Minibinder variants against an alphaproteobacterial glyoxalase-family protein

A lone phenylalanine, the only aromatic residue in the site, lies among largely nonpolar strand residues on the target, a glyoxalase/fosfomycin resistance/dioxygenase domain-containing protein from Alphaproteobacteria.

Target sequence: MVRFRKTTPILLAEDVKACAEFWTALGLQVPVTVPEGDGIGFAIIAGDGVELMYQSFSSARAQRPEAVDRVDRSVVFLEVTSLDAVLAALPQTETVVPDHVTDYGAREIYVRDPAGNLIGFSQFGWQE

Starting minibinder, 63 residues: GVVFAELLEAHRILKEYLRDNPFVVKEGDILVVPVDRAELFIIFERDGNTFVLIDPIKREDLQ

Here is the predicted structure of the unmutated complex.
């Protein structure tokens, strides 16, 4: 039987620093980075049972040039305890799906991170 | 890739080292962590709440 220990999505970005700042504004930490020139080639985003990585396109091309062209933007869906807290802390970004209540009892918003990924925030058990 | 695994491993090593060495790492300090039976050294620089990973140094490259 295959047993998995951990999953860590790796998202590609032109500006890894901007991506890291997006998540620190939301209260997550950036425990480790790898520099690349005057910028950041790699960053770990961690906290509250969440772990993501961002990697610059230039760093990814240097490592696996054949794979980078096959990676598109991603969707990341996060369950949160308070959508109001998310709305208060969100950096300025594009709202893709406005704040709304779903037919399965959640309040949600979808925005873009600085890399153009779709980030969904969802508070389950919503009652108005 | 290889850097993916190395970064995750570096983060694990950092967490274990700080757990086992509960002294204060000051802002801007260089943290040198021996791995692979001290044949390789992982180097971090503290920058706020972030540890900046610097390229590993082999024992043979120390002076």
């Amino acid at each position: 039987m295959v047993r998995f220990r951990k999953t860590t999505p790796i998202l590609l970005a032109e500006d890894v620093k901007a991506c890291a700042e997006f998540w620190t504004a939301l209260g997550l930490q950036v425990p480790v980075t790898v520099p690349e020139g005057d910028g950041i080639g790699f960053a770990i985003i961690a906290g509250d049972g969440v772990e993501l990585m961002y990697q610059s396109f230039s760093s990814a091309r240097a490592q696996r040039p054949e794979a980078v062209d096959r990676v598109d933007r991603s969707v990341v869906f996060l369950e949160v305890t308070s959508l109001d807290a998310v709305l208060a802390a969100l950096p300025q970004t594009e709202t893709v799906v406005p704040d709304h209540v779903t037919d399965y009892g959640a309040r949600e918003i979808y925005v873009r991170d600085p890399a153009g990924n779709l980030i969904g925030f969802s508070q389950f058990g919503w009652q108005e | 890739g290889v850097v993916f695994a190395e970064l995750l491993e570096a983060h694990r090593i950092l967490k274990e080292y700080l757990r086992d060495n509960p002294f204060v790492v000051k802002e801007g300090d260089i943290l040198v962590v021996p791995v692979d039976r001290a044949e390789l050294f992982i180097i971090f620089e503290r920058d706020g709440n972030t540890f900046v990973l610097i390229d590993p140094i082999k024992r043979e490259d120390l002076q």

In the starting binder, Phe4, Leu7, Leu8 and His11 of the first helix rest on a target surface that includes Ile10, Phe42, Ile44 and Met53. Residues 50 to 53 of the binder's third strand run alongside target residues 30 to 35. All structures and binding outcomes here are computer predictions, not measurements. Each design is made from the best design so far and compared with it.

1. With V3F/T50Y/F51I/V52R, the binder is expected to bind far less tightly than the start. Beforehand, binder Thr50 hydrogen-bonds to the backbone of target Val30, Phe51 pairs with the target backbone at Pro31 and Thr33, and Val52 rests on target Pro35, while Val3 only grazes the site. The variant cannot be placed reliably. Disruption of the strand is a plausible cause, though no single mutation can be blamed, and the start is retained.

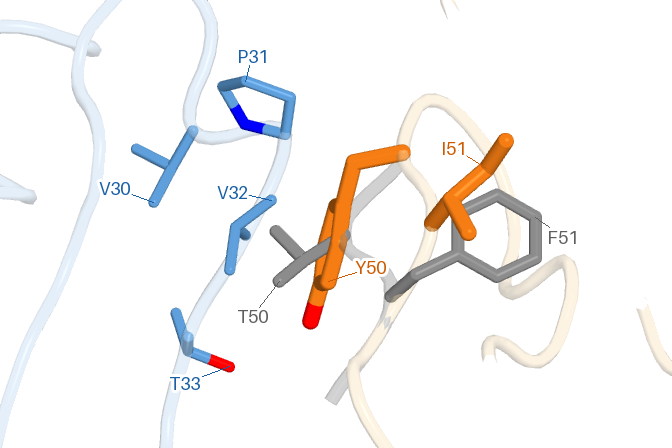
T50Y and F51I beside target Val30, Pro31, Val32 and Thr33, with old side chains in gray, new ones in orange and target residues in blue. The close-ups each come from a single predicted structure, whose polar contacts are dashed; the text follows the consensus of the predictions, so the two can differ.

2. Per the model, G1Y probably leaves recognition of the target intact. Neither glycine nor tyrosine makes a lasting contact from the binder's N-terminus, and binder Leu7 loses its contact with target Met53 at no evident cost. The mutation is not kept.

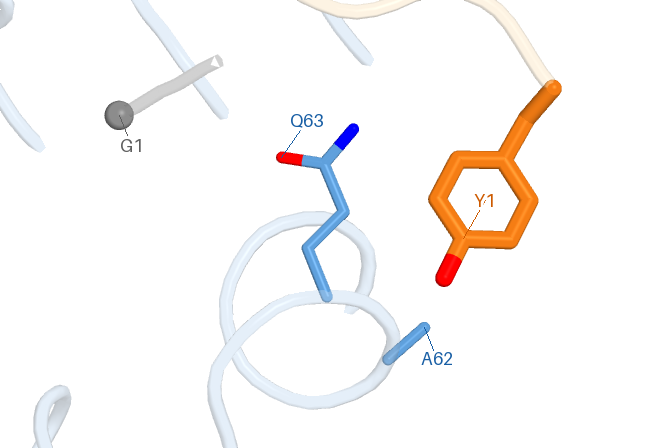
G1Y near target Ala62 and Gln63, with the old binder superposed on the new pose.

3. L8A is a large predicted loss for binding. Leu8 reaches from the binder's first helix to target Thr8 and Met53, and with alanine no dependable binding mode emerges. A methyl group is probably too short to fill that space, so leucine stays.

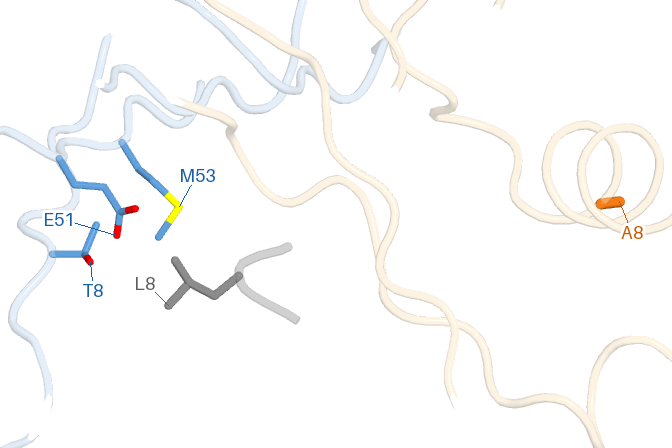
L8A overlaid on the earlier pose, near target Thr8, Glu51 and Met53.

4. L8E/L53Q likely makes a far looser binder than the best design so far, and is dropped. Both binder leucines make nonpolar contacts, Leu8 with target Thr8 and Met53 and Leu53 with target Val34, and the variant has no trustworthy pose. Burying polar groups there is presumably costly, but the two effects cannot be separated.

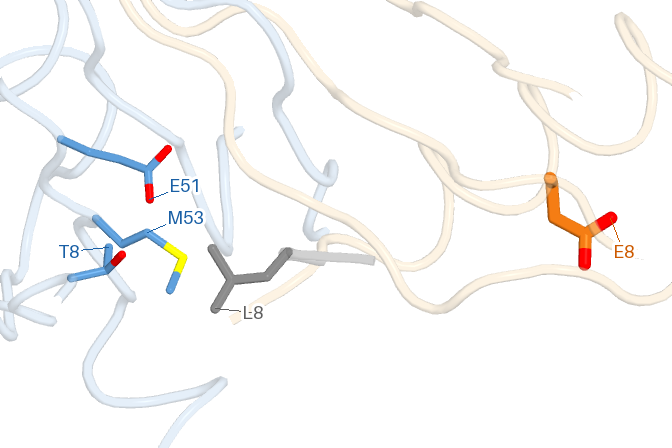
L8E overlaid on the earlier pose, near target Thr8, Glu51 and Met53.

5. With F4P, the binder is expected to bind far more tightly. At the start of the binder's first helix, phenylalanine contacts target Ile10, Phe42 and Gln55. Proline keeps the first two and exchanges polar Gln55 for Met53. Its compact ring may fit this nonpolar patch better, and proline is generally comfortable in a helix's first turn. This becomes the best design so far.

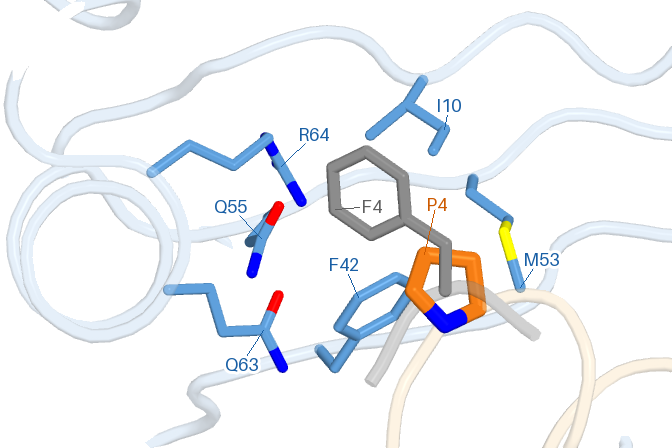
F4P among target Ile10, Phe42, Met53 and Gln55.

6. Per the model, H11Y probably makes little difference to recognition of the target. Tyrosine preserves this helix position's contacts with target Pro31, Val32 and Ile44 and also reaches Glu51. The added contact brings no clear benefit, so the binder keeps His11.

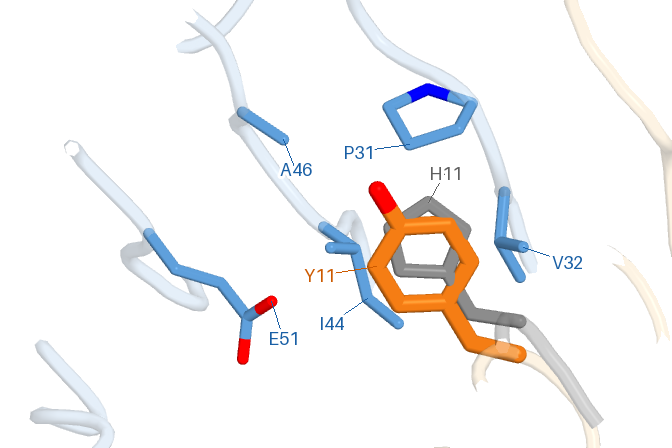
H11Y beside target Pro31, Val32, Ile44 and Glu51.

7. V3S/R37S/L53Y/P56S is a predicted gain for binding. Binder Tyr53, like the leucine, pairs with the backbone of target Thr33 and leans on Val34. Binder position 3 still just brushes target Gln63, and positions 37 and 56 have no stable contact before or after. These contacts do not explain the gain, and all four mutations are carried forward together.

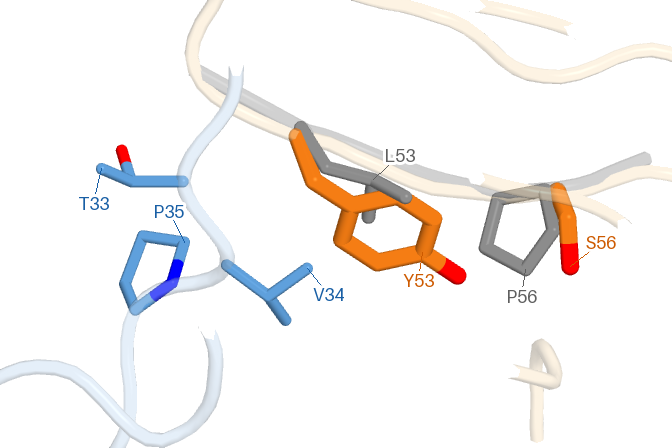
L53Y and P56S with target Thr33, Val34 and Pro35.

8. V52F likely loosens binding relative to the best design so far. Valine on the binder's third strand sits against target Pro35, whereas phenylalanine only skims Thr33, and binder Thr50 loses its packing against target Val32. The ring seems too bulky to settle in the same place, and Val52 stays.

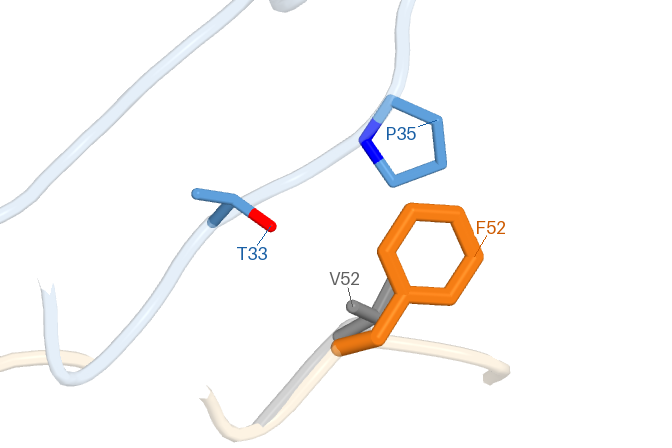
V52F beside target Thr33 and Pro35.

9. With F51L, the binder is expected to bind far less tightly. The backbone hydrogen bonds to target Pro31 and Thr33 survive, but binder His11 loses touch with target Ile44. The phenyl ring may help hold the binder's helix and strand in position, an indirect role that these contacts only hint at. Phe51 is retained.

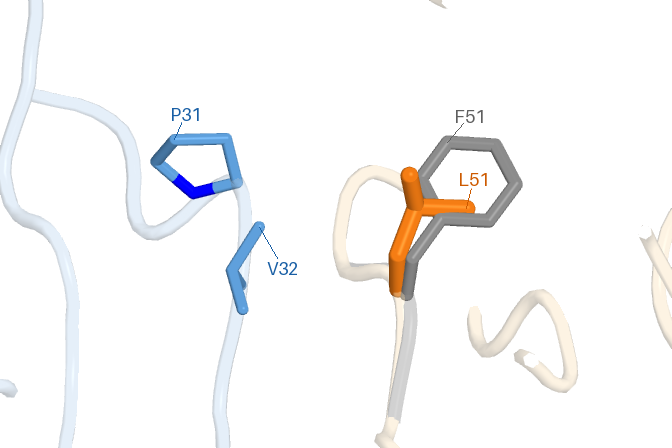
F51L beside target Pro31 and Val32.

10. Per the model, V2P/F23G probably enhances recognition of the target. Both positions lie in binder loops. Position 2 makes a backbone hydrogen bond to target Gln63 before and after, and position 23 has no persistent target contact. Proline might stiffen the N-terminus in a useful shape, but its share of the effect is unknown. The pair joins the best design so far.

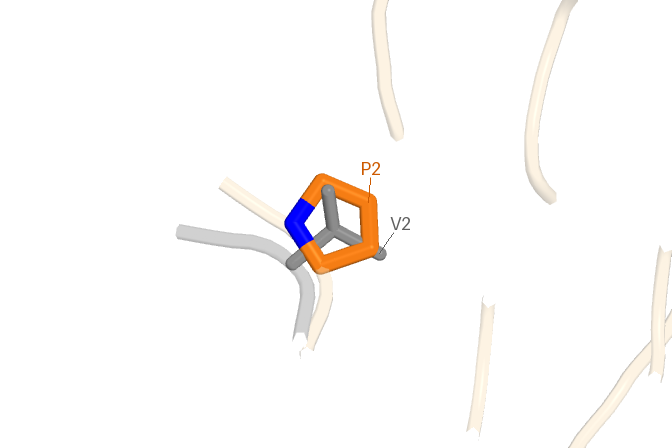
V2P on the binder, with no target residue near enough to be drawn.

11. P4N/H11I is a large computed loss for binding and is set aside. Binder Asn4 still meets target Phe42 and Met53 but gives up Ile10, while Ile11 keeps the histidine's partners. Binder Pro2, Leu7 and Leu8 also lose their respective contacts with target Gln63, Val34 and Thr8. This suggests that the helix sits differently, and either mutation could be responsible.

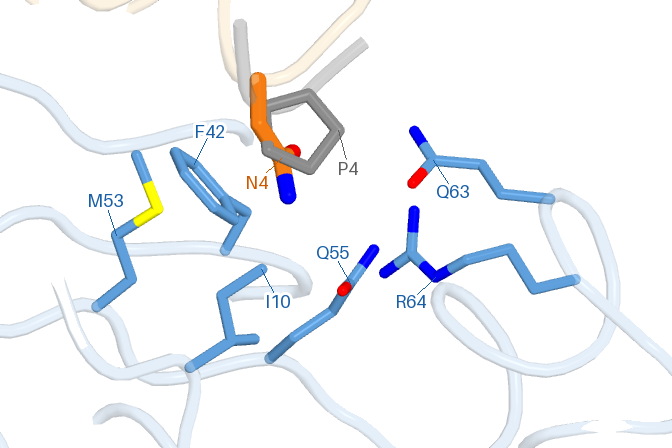
P4N among target Ile10, Phe42, Met53 and Gln63.

12. T50S/F51L/V52A/Y53F likely yields a looser binder than the best design so far. The binder strand keeps its hydrogen bonds to the target, but Ser50 lacks threonine's packing against target Val32 and Thr33, and Ala52 hardly reaches target Pro35. Binder Phe53 contacts the same residues as the tyrosine. Thinner packing may contribute, although F51L is already unfavorable alone. None of the four is kept.

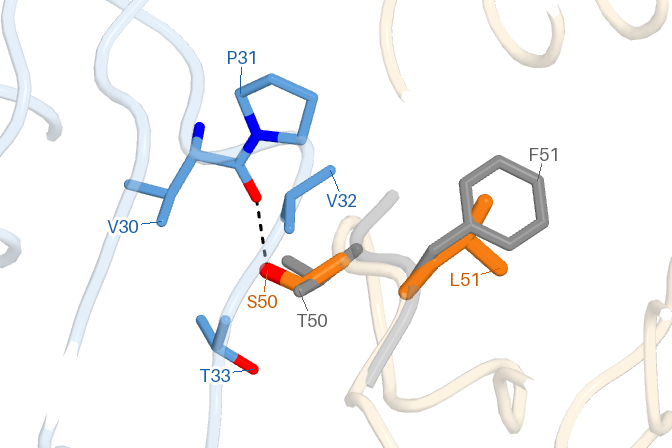
T50S and F51L alongside target Val30, Pro31, Val32 and Thr33.

13. With H11Y/I42F/T50N/V52T, the binder is expected to bind less tightly. Binder Asn50 loses the hydrogen bond to target Val30 and the neighboring packing. Tyr11 and Thr52 preserve their positions' contacts, and the binder's own Phe42, in its second strand, makes no steady target contact. Elsewhere, binder Pro2 gains target Val34, binder Leu8 loses target Ile44, and binder Lys15 approaches the like-charged target Lys6. Position 50 is a reasonable suspect but is not isolated, and the set is dropped.

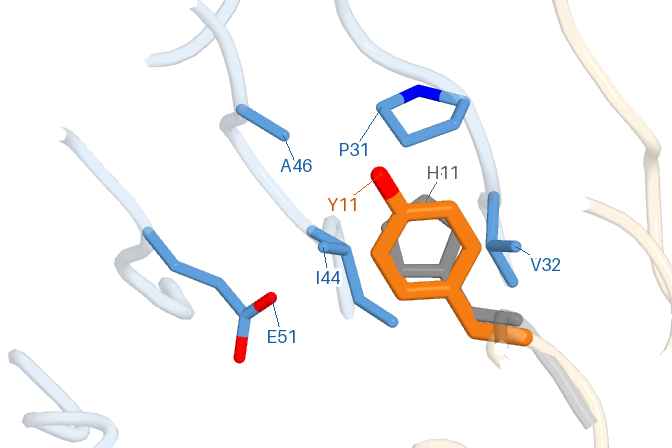
H11Y with target Pro31, Val32, Ile44, Ala46 and Glu51.

14. Per the model, T50V probably impairs recognition of the target severely, leaving no reliable pose. Valine is close to threonine in shape but lacks the hydroxyl, the likely source of the hydrogen bond to the backbone of target Val30. Since Asn50 also loses that bond yet retains a pose, a small polar side chain may matter here beyond the bond itself. The binder keeps Thr50.

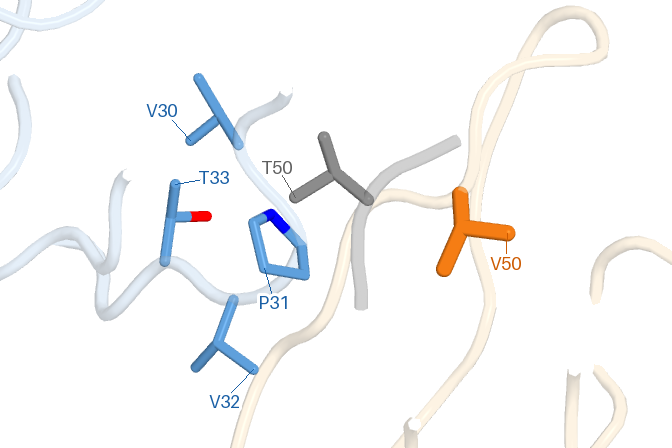
T50V overlaid on the earlier pose, beside target Val30, Pro31, Val32 and Thr33.

15. P2H is a predicted loss for binding. In the binder's N-terminal loop, histidine lies against target Val34 and the backbone hydrogen bond to Gln63 disappears. Valine and proline both support that bond, so histidine may draw the loop away from it. Pro2 stays.

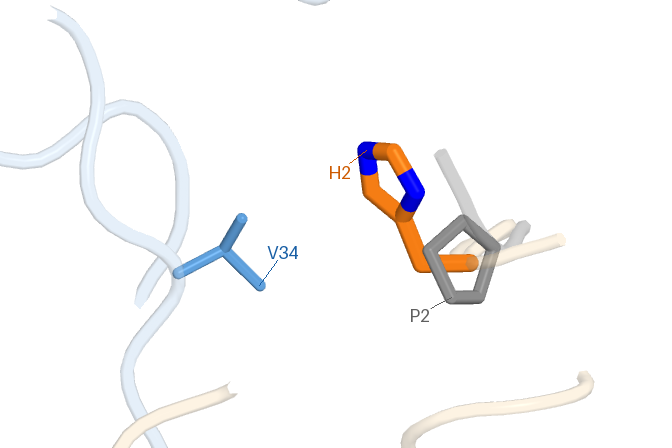
P2H beside target Val34.

16. F51A likely makes the binder far looser than the best design so far, and is not adopted. Backbone pairing with target Pro31 and Thr33 persists, so the contacts do not account for the loss. Taken with F51L, the result suggests that the aromatic side chain supports the binder's bound shape.

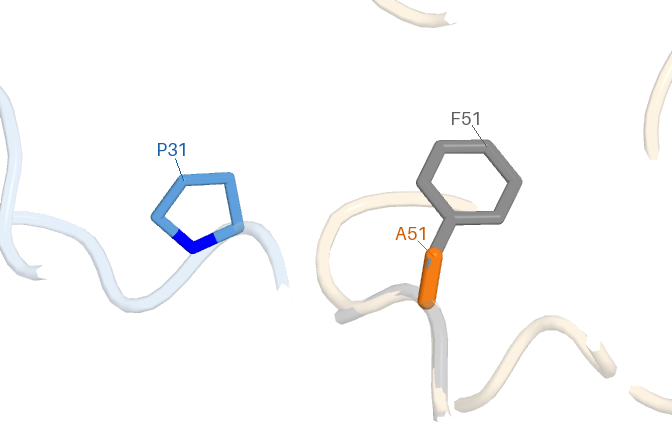
F51A beside target Pro31.

17. With P4G/F44Y, the binder is expected to bind less tightly. Binder Gly4 loses target Ile10 and only grazes Phe42 and Met53, while position 44 in the binder's second strand stays marginal to target Val32. Lost packing and a more flexible helix start are the likelier causes, though neither mutation is tested alone. The pair is dropped.

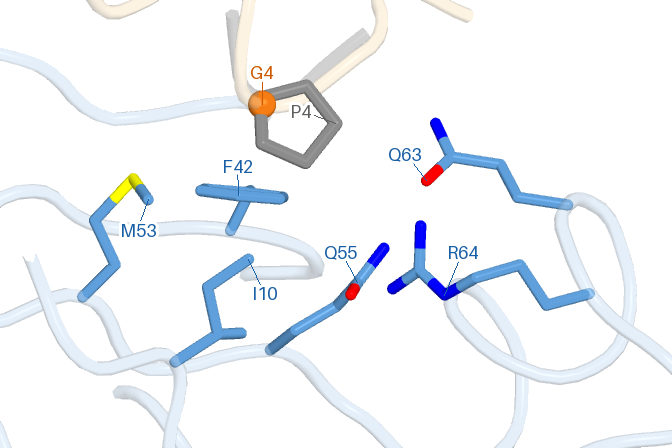
P4G among target Ile10, Phe42, Met53 and Gln55.

The best overall is design 10, which carries V2P/V3S/F4P/F23G/R37S/L53Y/P56S. It is predicted to bind far more tightly than the start, with a confidently modelled interface.

Final sequence: GPSPAELLEAHRILKEYLRDNPGVVKEGDILVVPVDSAELFIIFERDGNTFVYIDSIKREDLQ

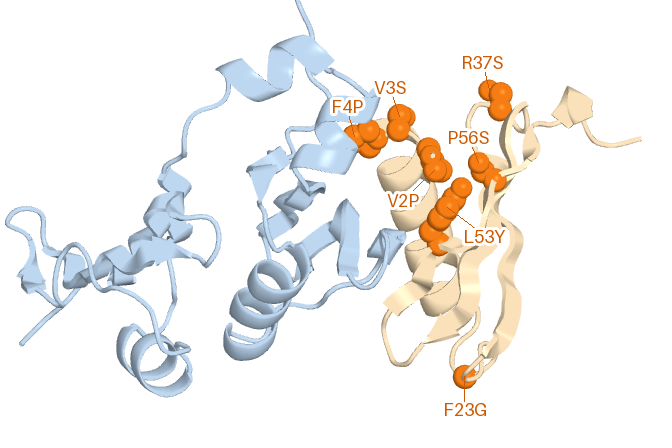
The whole final complex, with the target in pale blue, the binder in pale orange and side chains that differ from the start as orange spheres.

The predictions favor a binder that covers the target's nonpolar strand surface with a helix. Proline at binder position 4, against target Ile10, Phe42 and Met53, is the clearest single gain. Binder Leu7 covers target Val34 and Phe42, and position 8 appears to need a sizeable nonpolar side chain such as leucine against target Thr8, Ile44 and Met53. Histidine and tyrosine serve about equally at position 11. Ahead of the helix, Pro2 maintains a backbone hydrogen bond to target Gln63.

They also favor a binder strand paired along target residues 30 to 35, with threonine at 50 for both hydrogen bonding and packing, phenylalanine at 51, compact valine at 52, and tyrosine or leucine at 53 against target Val34. The changes to avoid are shortening Leu8, removing the hydroxyl of Thr50 or the ring of Phe51, and placing a bulky ring at 52 or histidine at 2. Asparagine or glycine at 4, glutamate at 8 and glutamine at 53 also look unfavorable, though they appear only alongside other mutations.